Student: My starting design is a 92-residue minibinder against a cysteine hydrolase family protein.

The target sequence: MTNTAAFDAELTITDDAVLIVIDVQQGFEDHGFWGERDRPEAEERIGALLTAWEGTGRPVVVVRHQSARGPLVPGTPGYELKPFVAEARADLHITKTVNSAFYGTPDLHAWLQERGAEQLVIVGIMTNVCNETTARMGGNLGYDVVFPIDAMHTFAMAGPDGESIPAAELARGTAAVLHTMRFAKVVTTEDVLKAV

The binder sequence: NERLEKRKRRLEMLKKFEKQMKKKLEKYKDRPELYKELLDKFNEFRKLFKKFFDLAKNNTDPKYDEEISRLFYRTNTIYFELRRIISEALRQ

This is the structural model for those sequences.
């Protein structure tokens, strides 16, 4: 499949586009548990988008993952949002125990419908897990999903053969699938900021 | 009145969706099978929107909250289904 620029030649960000900030939690700083990320500067990009959304009055959804074990257990410091997200204005806070924000609480799809939202901008942690799962579901539900690849990060993961797959390679794979299958428009933060 | 304002907001949203989709459908008149599929689904959208409109307009009675919400979400579901049909057609 070739992606023709004629249909998506120029990115448009609607006045009511929703920024969804996924799982930007302190527990992802546990390098002993996660290892090294592919994009240490992703948080600066997320911060820039949060500032732009606040400045234009667009809605922001903040999502937290809850796990039974590991560094994201409710009631522990790792569960808490990183300060720059915690301090940002959010119109909705979602908690979830699975990868898709659409299966969290409160019901994201219902909230989006209530606001008439048609476009989602997805940022956060991890590129190929919660971000990708949410983007795929958003595309399946008919949303216009925008995926600024530099406003997110992931970690290296072991393949089924036990060999480590670099975080950047996993992120590249996510970008390819979302792009090729038209689940999302894979862009940069700069592309989004220019269109706000 | 919060109930009335919520119902007005939903009405304006569905009016916007109807206008946008009607305009978008015109782009596909030269693909007759797709256009027919879209138009059939859009007529289903309009039928549900009319039911929602008739019940929700200028209505502050709380006993209709559940039915009005059900109609709103059903109408929205069809709007997003229209968007999916177009998206699938563009993949081809």
């Amino acid at each position: 499949m070739t992606n023709t620029a004629a249909f998506d030649a120029e990115l448009t960000i609607t006045d009511d586009a929703v920024l969804i900030v996924i799982d930007v939690q302190q527990g992802f700083e546990d390098h002993g548990f996660w290892g090294e990320r592919d994009r240490p500067e992703a948080e600066e990009r997320i911060g820039a988008l949060l500032t732009a959304w606040e400045g234009t009055g667009r809605p922001v959804v903040v999502v937290r993952h809850q796990s039974a074990r590991g560094p994201l257990v409710p009631g522990t410091p790792g569960y808490e949002l990183k300060p720059f997200v915690a301090e940002a204005r959010a119109d909705l806070h979602i908690t979830k125990t699975v990868n898709s924000a659409f299966y969290g609480t409160p019901d994201l799809h219902a909230w989006l419908q209530e606001r008439g939202a048609e476009q989602l901008v997805i940022v956060g942690i991890m590129t190929n897990v919660c971000n990708e799962t949410t983007a795929r579901m958003g595309g399946n539900l008919g949303y216009d999903v925008v995926f600024p690849i530099d406003a997110m990060h992931t970690f290296a993961m072991a393949g089924p053969d036990g060999e480590s797959i670099p975080a950047a390679e996993l992120a590249r794979g996510t970008a390819a699938v979302l792009h090729t299958m038209r689940f999302a428009k894979v862009v940069t933060t700069e592309d989004v900021l220019k269109a706000v | 009145n919060e109930r009335l304002e919520k119902r007005k907001r939903r009405l304006e949203m569905l009016k916007k969706f109807e206008k946008q989709m009607k305009k978008k459908l015109e782009k596909y008149k030269d693909r007759p099978e797709l256009y027919k599929e879209l138009l059939d689904k859009f007529n289903e959208f309009r039928k549900l929107f009319k039911k929602f409109f008739d019940l929700a307009k200028n209505n502050t009675d709380p006993k209709y909250d559940e039915e009005i919400s059900r109609l709103f979400y059903r109408t929205n579901t069809i709007y997003f289904e229209l968007r999916r049909i177009i998206s699938e057609a563009l993949r081809q």

How does it sit?

Tutor: The structures and binding outcomes here are all computed, and none has been measured. The binder docks through helices 1 and 3. On helix 1, R9 and R10 form salt bridges with target E114, and K16 with target D16, while M13, F17 and Q20 lie along the target's E114 to E118 stretch. On helix 3, F72, Y73 and N76 meet the target helix bearing Q113 and E114, and Y79, F80 and R83 meet the target loops bearing E118, G142 and Y143. Further along, binder R84, L90 and R91 touch target N140, F7 and R182, respectively.

Student: Binder R83 packs against target E118, forms a salt bridge with it, and hydrogen-bonds to the backbones of E118 and G142. Can you tell me whether R to K at position 83 damages the interface?

Tutor: No, predicted binding holds. Lysine keeps the salt bridge and the bond to G142, so another long, positive side chain seems to serve. The starting design remains the baseline, which changes only when a mutant beats it.

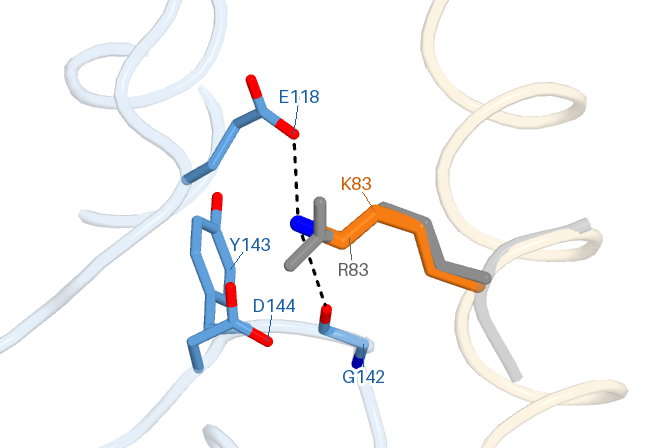
R to K at position 83 near target E118 and G142, with the old side chain gray, the new one orange and target residues blue. The close-ups each come from a single predicted structure, whose polar contacts are dashed; the text counts only contacts that most of the models share.

Student: Binder Y79 rests against target E118 and hydrogen-bonds to it. Does Y to K at position 79 make a stronger binder or a weaker one?

Tutor: A much weaker one is predicted, with no reliable pose. Although lysine could pair with glutamate, charge apparently cannot replace the ring and its hydroxyl.

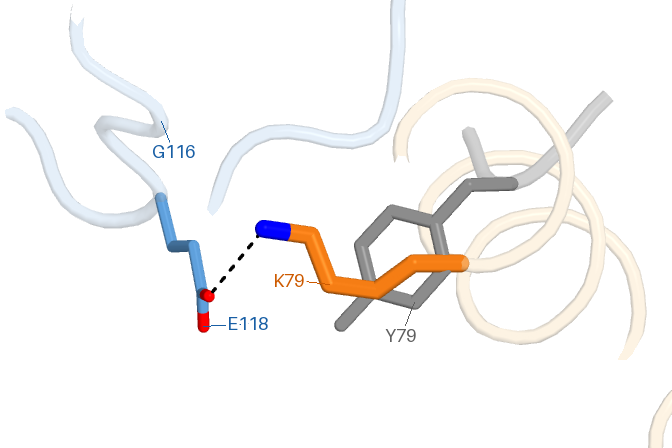
Y to K at position 79, with target G116 and E118.

Student: Binder Y73 lies against target Q113 and hydrogen-bonds to E114. How does Y to F at position 73 compare with the baseline?

Tutor: Its predicted affinity falls far short, and its placement becomes uncertain. Only the hydroxyl is removed, which suggests that the bond to E114 is important.

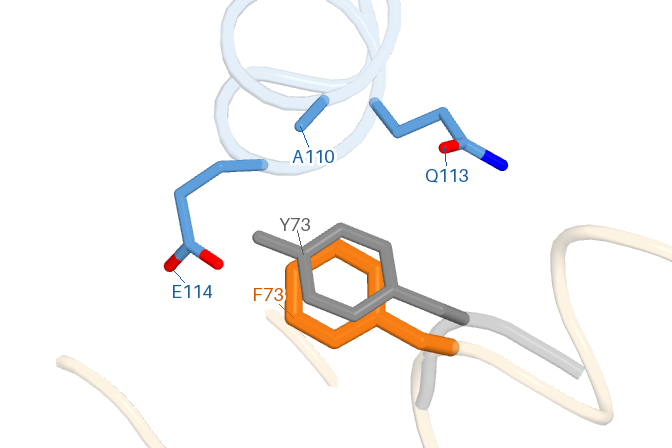
Y to F at position 73, with target A110, Q113 and E114.

Student: Binder F80 covers target G142 and Y143. After F to T at position 80, how well does it bind?

Tutor: Probably far less well, as the prediction gives no dependable complex. Threonine may be too small and polar to cover that patch.

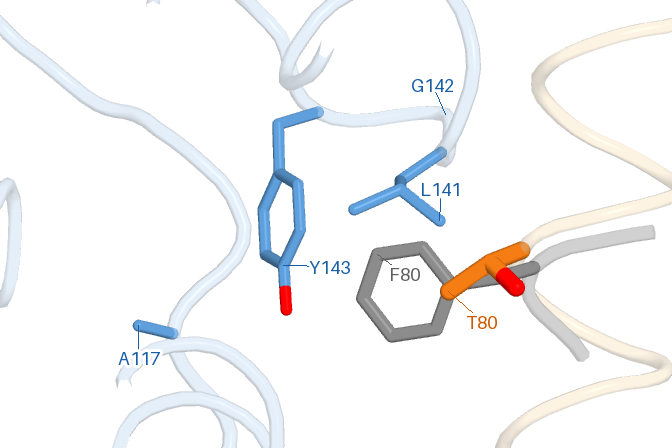
F to T at position 80, with target G142 and Y143.

Student: Binder F72 leans on target E114. So if I introduce F to R at position 72, does binding go down?

Tutor: Yes, predicted binding drops sharply, leaving no trustworthy pose. Glutamate has a short hydrocarbon stem as well as a charge, and the ring's packing may be worth more here than another positive group.

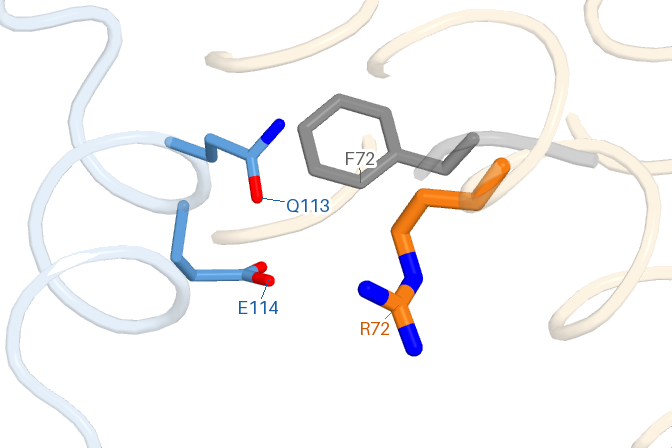
F to R at position 72, with the mutant laid onto the earlier design's pose beside target Q113 and E114.

Student: Binder M13 touches target E114, R115 and G116. Does M to I at position 13 damage the interface?

Tutor: No, it is predicted to benefit binding greatly, and this mutant becomes the baseline. Isoleucine keeps only the contacts with R115 and G116, so contacts alone don't explain the gain. Its stiffer, branched side chain may fit more snugly.

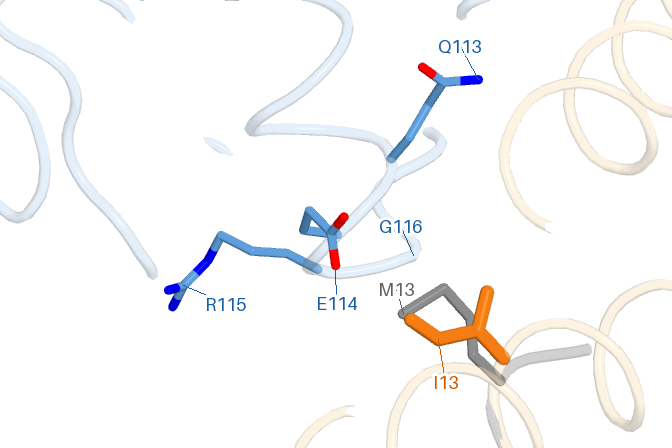
M to I at position 13, with target E114, R115 and G116.

Student: Binder N76 sits against target Q113. Is the mutant with N to L at position 76 stronger or weaker than the new baseline?

Tutor: Far weaker in the prediction, and it finds no convincing pose. Asparagine's amide can hydrogen-bond with glutamine whereas leucine cannot, so this spot may need a small polar residue.

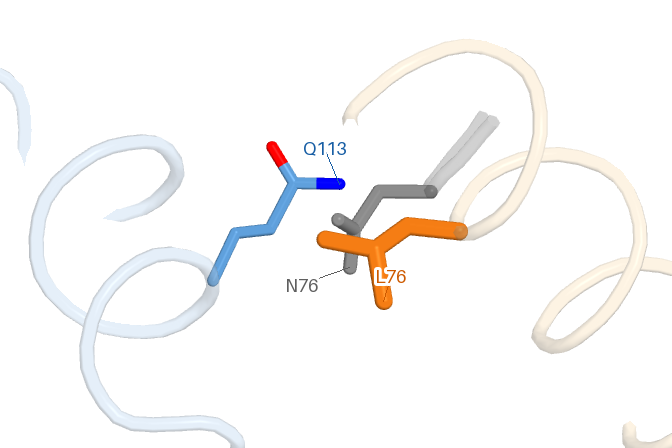
N to L at position 76, with target Q113.

Student: Binder Q20 hydrogen-bonds to target E118. I would like to know how Q to K at position 20 compares in affinity.

Tutor: It is predicted to outperform the baseline. The hydrogen bond gives way to a salt bridge with E118, and the added charge attraction probably helps. K20 joins I13 in the baseline.

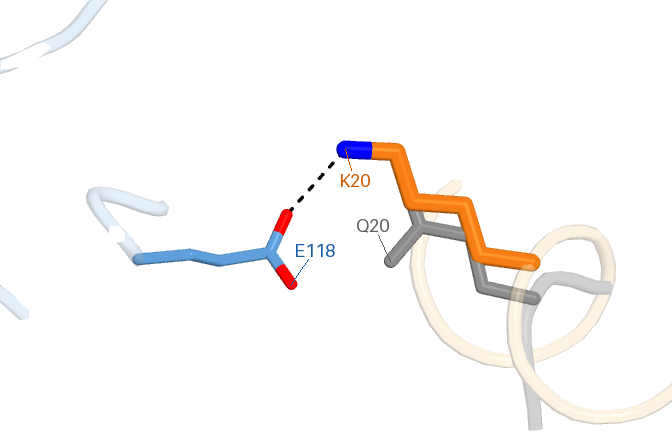
Q to K at position 20, with target E118.

Student: Binder R83 still links target E118 and G142. After R to N at position 83, how well does the design bind?

Tutor: Less well than before, by the prediction. Asparagine only grazes G142, and is presumably too short to reach E118, besides lacking the charge for a salt bridge.

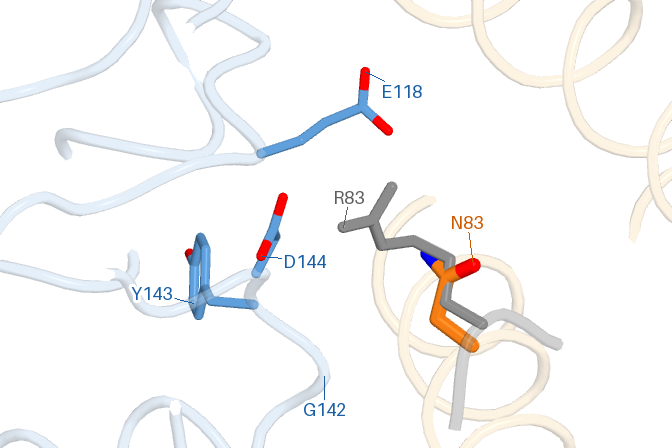
R to N at position 83, with target E118 and G142.

Student: Binder F80 rests on target G142 and Y143. If I introduce F to Y at position 80, does binding go down?

Tutor: Yes, computed binding drops. Tyrosine keeps both contacts, touches target Q113 and hydrogen-bonds to the backbone of target A117. Binder N76 and T77 gain bonds to Q113 and R84 gains contact with target N140, while binder K16 loses its bond to the target's G116 backbone. These contacts don't readily explain the drop, though burying a hydroxyl may cost more than its bond repays.

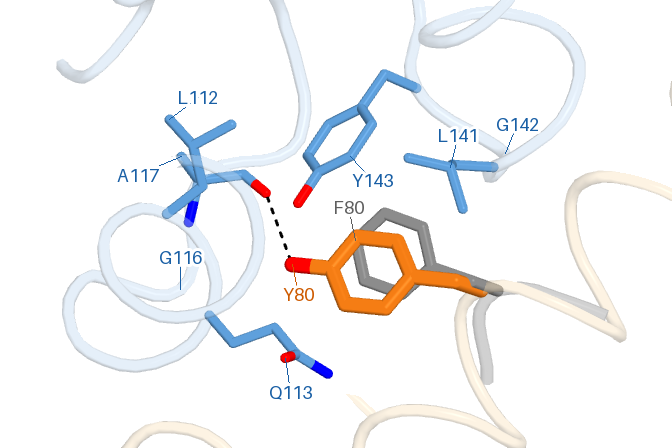
F to Y at position 80, with target Q113, A117, G142 and Y143.

Student: Given binder R83's bonds to target E118 and G142, does R to F at position 83 damage the interface?

Tutor: Yes, binding is expected to suffer badly. Phenylalanine merely brushes G142, and new packing of binder K20 against E118 does not compensate. A bulky ring with no charge or hydrogen-bond donor seems ill suited to this polar site.

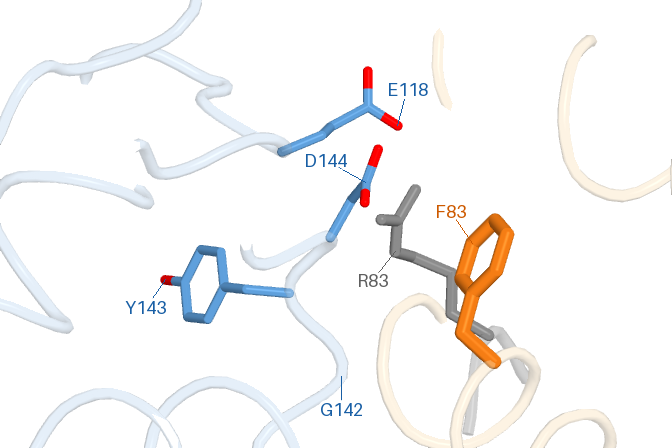
R to F at position 83, with target E118 and G142.

Student: In this baseline, binder L90 only just reaches target R182. Does L to Y at position 90 give a stronger binder or a weaker one?

Tutor: Neither; it is predicted to bind equivalently. Tyrosine makes fuller contact with R182, but packing at this edge appears to add little. L90 stays.

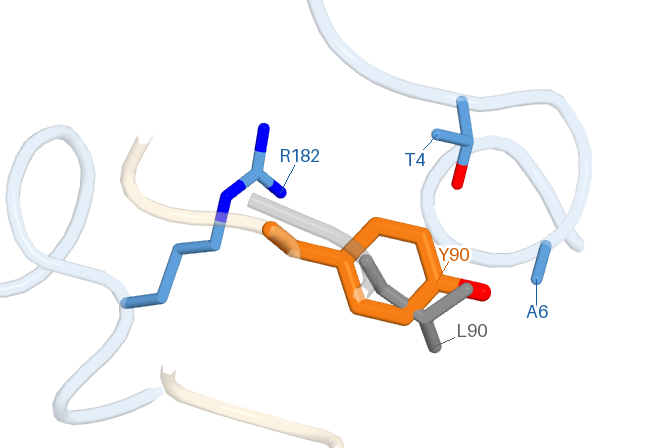
L to Y at position 90, with target T4, A6 and R182.

Student: Returning to binder F80, over target G142 and Y143, how does F to L at position 80 compare with the baseline?

Tutor: It comes out ahead in predicted affinity and is carried forward. Leucine keeps both contacts. Binder N76 gains hydrogen bonds to the side chain and backbone of target Q113, and T77 also bonds to Q113. Meanwhile, binder K16 loses its bond to the target's G116 backbone, and R83 loses its packing and backbone bond with target E118. A more compact, still hydrophobic side chain may let helix 3 settle better. Tyrosine also brings bonds to Q113, so those alone are unlikely to explain the gain.

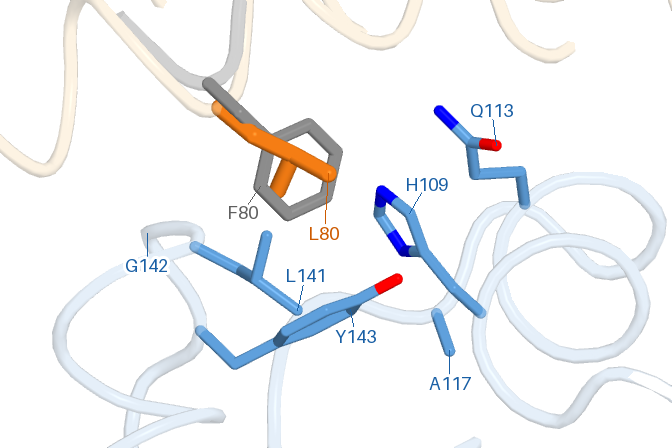
F to L at position 80, with target Q113, G142 and Y143.

Student: Binder R83 now has a salt bridge with target E118 and a bond to the G142 backbone. After R to K at position 83 on this baseline, how well does it bind?

Tutor: About as well as before, by the prediction, so R83 stays. Lysine keeps the salt bridge and bonds to the backbone of E118 instead of G142. Charge and reach again seem to be what matters.

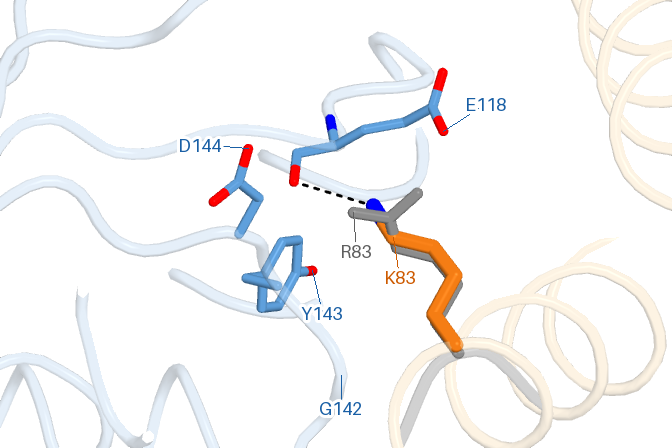
R to K at position 83, with target E118, G142, Y143 and D144.

Student: Binder A56, on helix 2, has no lasting contact with the target. If I introduce A to V at position 56, does binding go down?

Tutor: No, predicted binding holds steady. Valine makes no consistent contact either, which is probably why. The substitution is not kept.

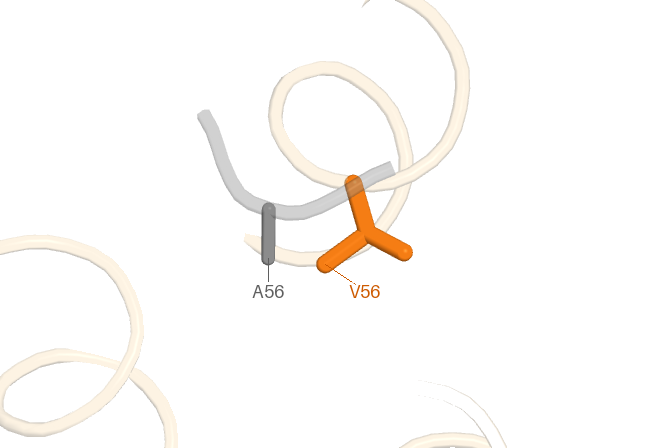
A to V at position 56, with no target residue close enough to draw.

Student: Binder F72 now lies against target Q113 and E114. Does F to T at position 72 damage the interface?

Tutor: Yes, modelled binding suffers greatly. Threonine has no stable hold on the target. Binder R9 also loses its salt bridge with E114, and Y73 loses its bond to E114 and its contact with target A110. Since arginine fares badly here too, the ring probably supports this whole cluster.

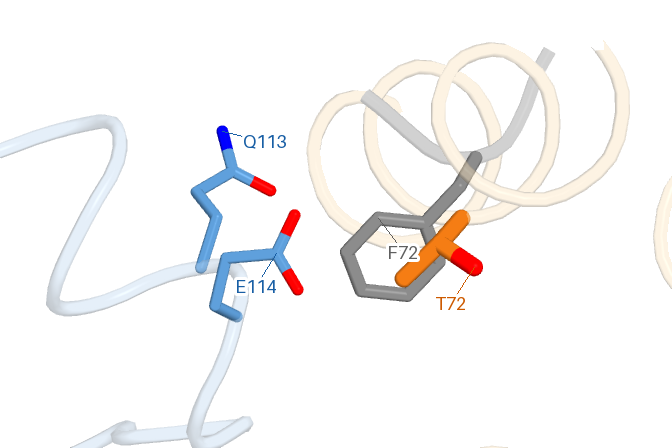
F to T at position 72, with target Q113 and E114.

Student: Binder Y79 still packs against target E118 and hydrogen-bonds to it. Is the mutant with Y to M at position 79 stronger or weaker?

Tutor: Much weaker, the prediction says. Methionine makes no persistent target contact. Binder R83 gains packing against E118 but loses its bond to target G142, binder I13 loses target R115, and binder N76 loses its bond to the target's Q113 backbone. Like lysine, methionine is flexible, and the site seems to need a rigid ring presenting a hydroxyl.

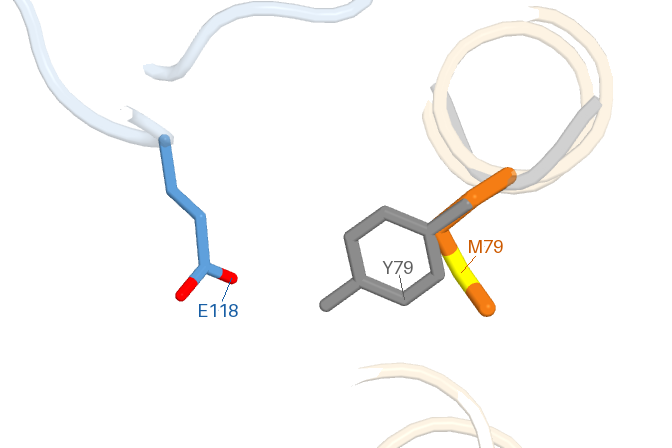
Y to M at position 79, with target E118.

Student: Which design ranks highest overall?

Tutor: The one combining M to I at position 13, Q to K at position 20 and F to L at position 80. It is predicted to bind far better than the start, with a confidently modelled interface.

Its sequence: NERLEKRKRRLEILKKFEKKMKKKLEKYKDRPELYKELLDKFNEFRKLFKKFFDLAKNNTDPKYDEEISRLFYRTNTIYLELRRIISEALRQ

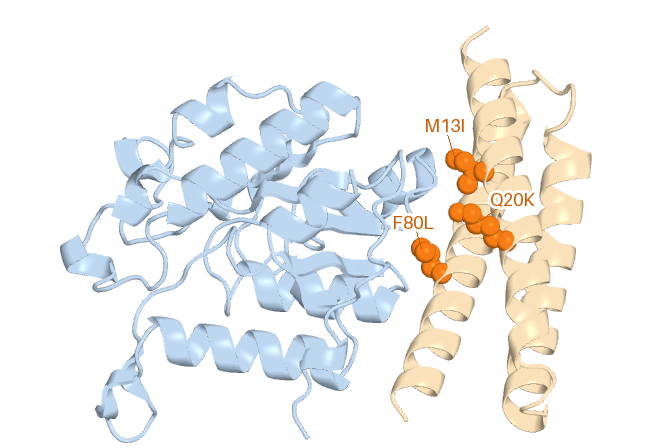
The whole final complex, with the target pale blue, the binder pale orange and the side chains that differ from the start as orange spheres.

Student: So what does this target want from a binder?

Tutor: The predictions favor a binder that grips two places, the target's Q113 and E114, and its loops around E118 and G142. At the first, they favor a phenyl ring at binder position 72, tyrosine with its hydroxyl at 73 and a small amide at 76. At the second, they favor tyrosine at 79 and long, positive side chains at 20 and 83, with arginine or lysine serving equally at 83. Compact hydrophobic residues complete the fit: isoleucine at 13 against target R115 and G116, and leucine at 80 against target G142 and Y143.

They argue against trading the rings at 72 and 79 for charged or smaller side chains, even beside a glutamate. They also disfavor removing the hydroxyl at 73, leucine at 76, neutral residues at 83, and threonine or tyrosine at 80. The substitutions tried at 56 and 90 make little predicted difference.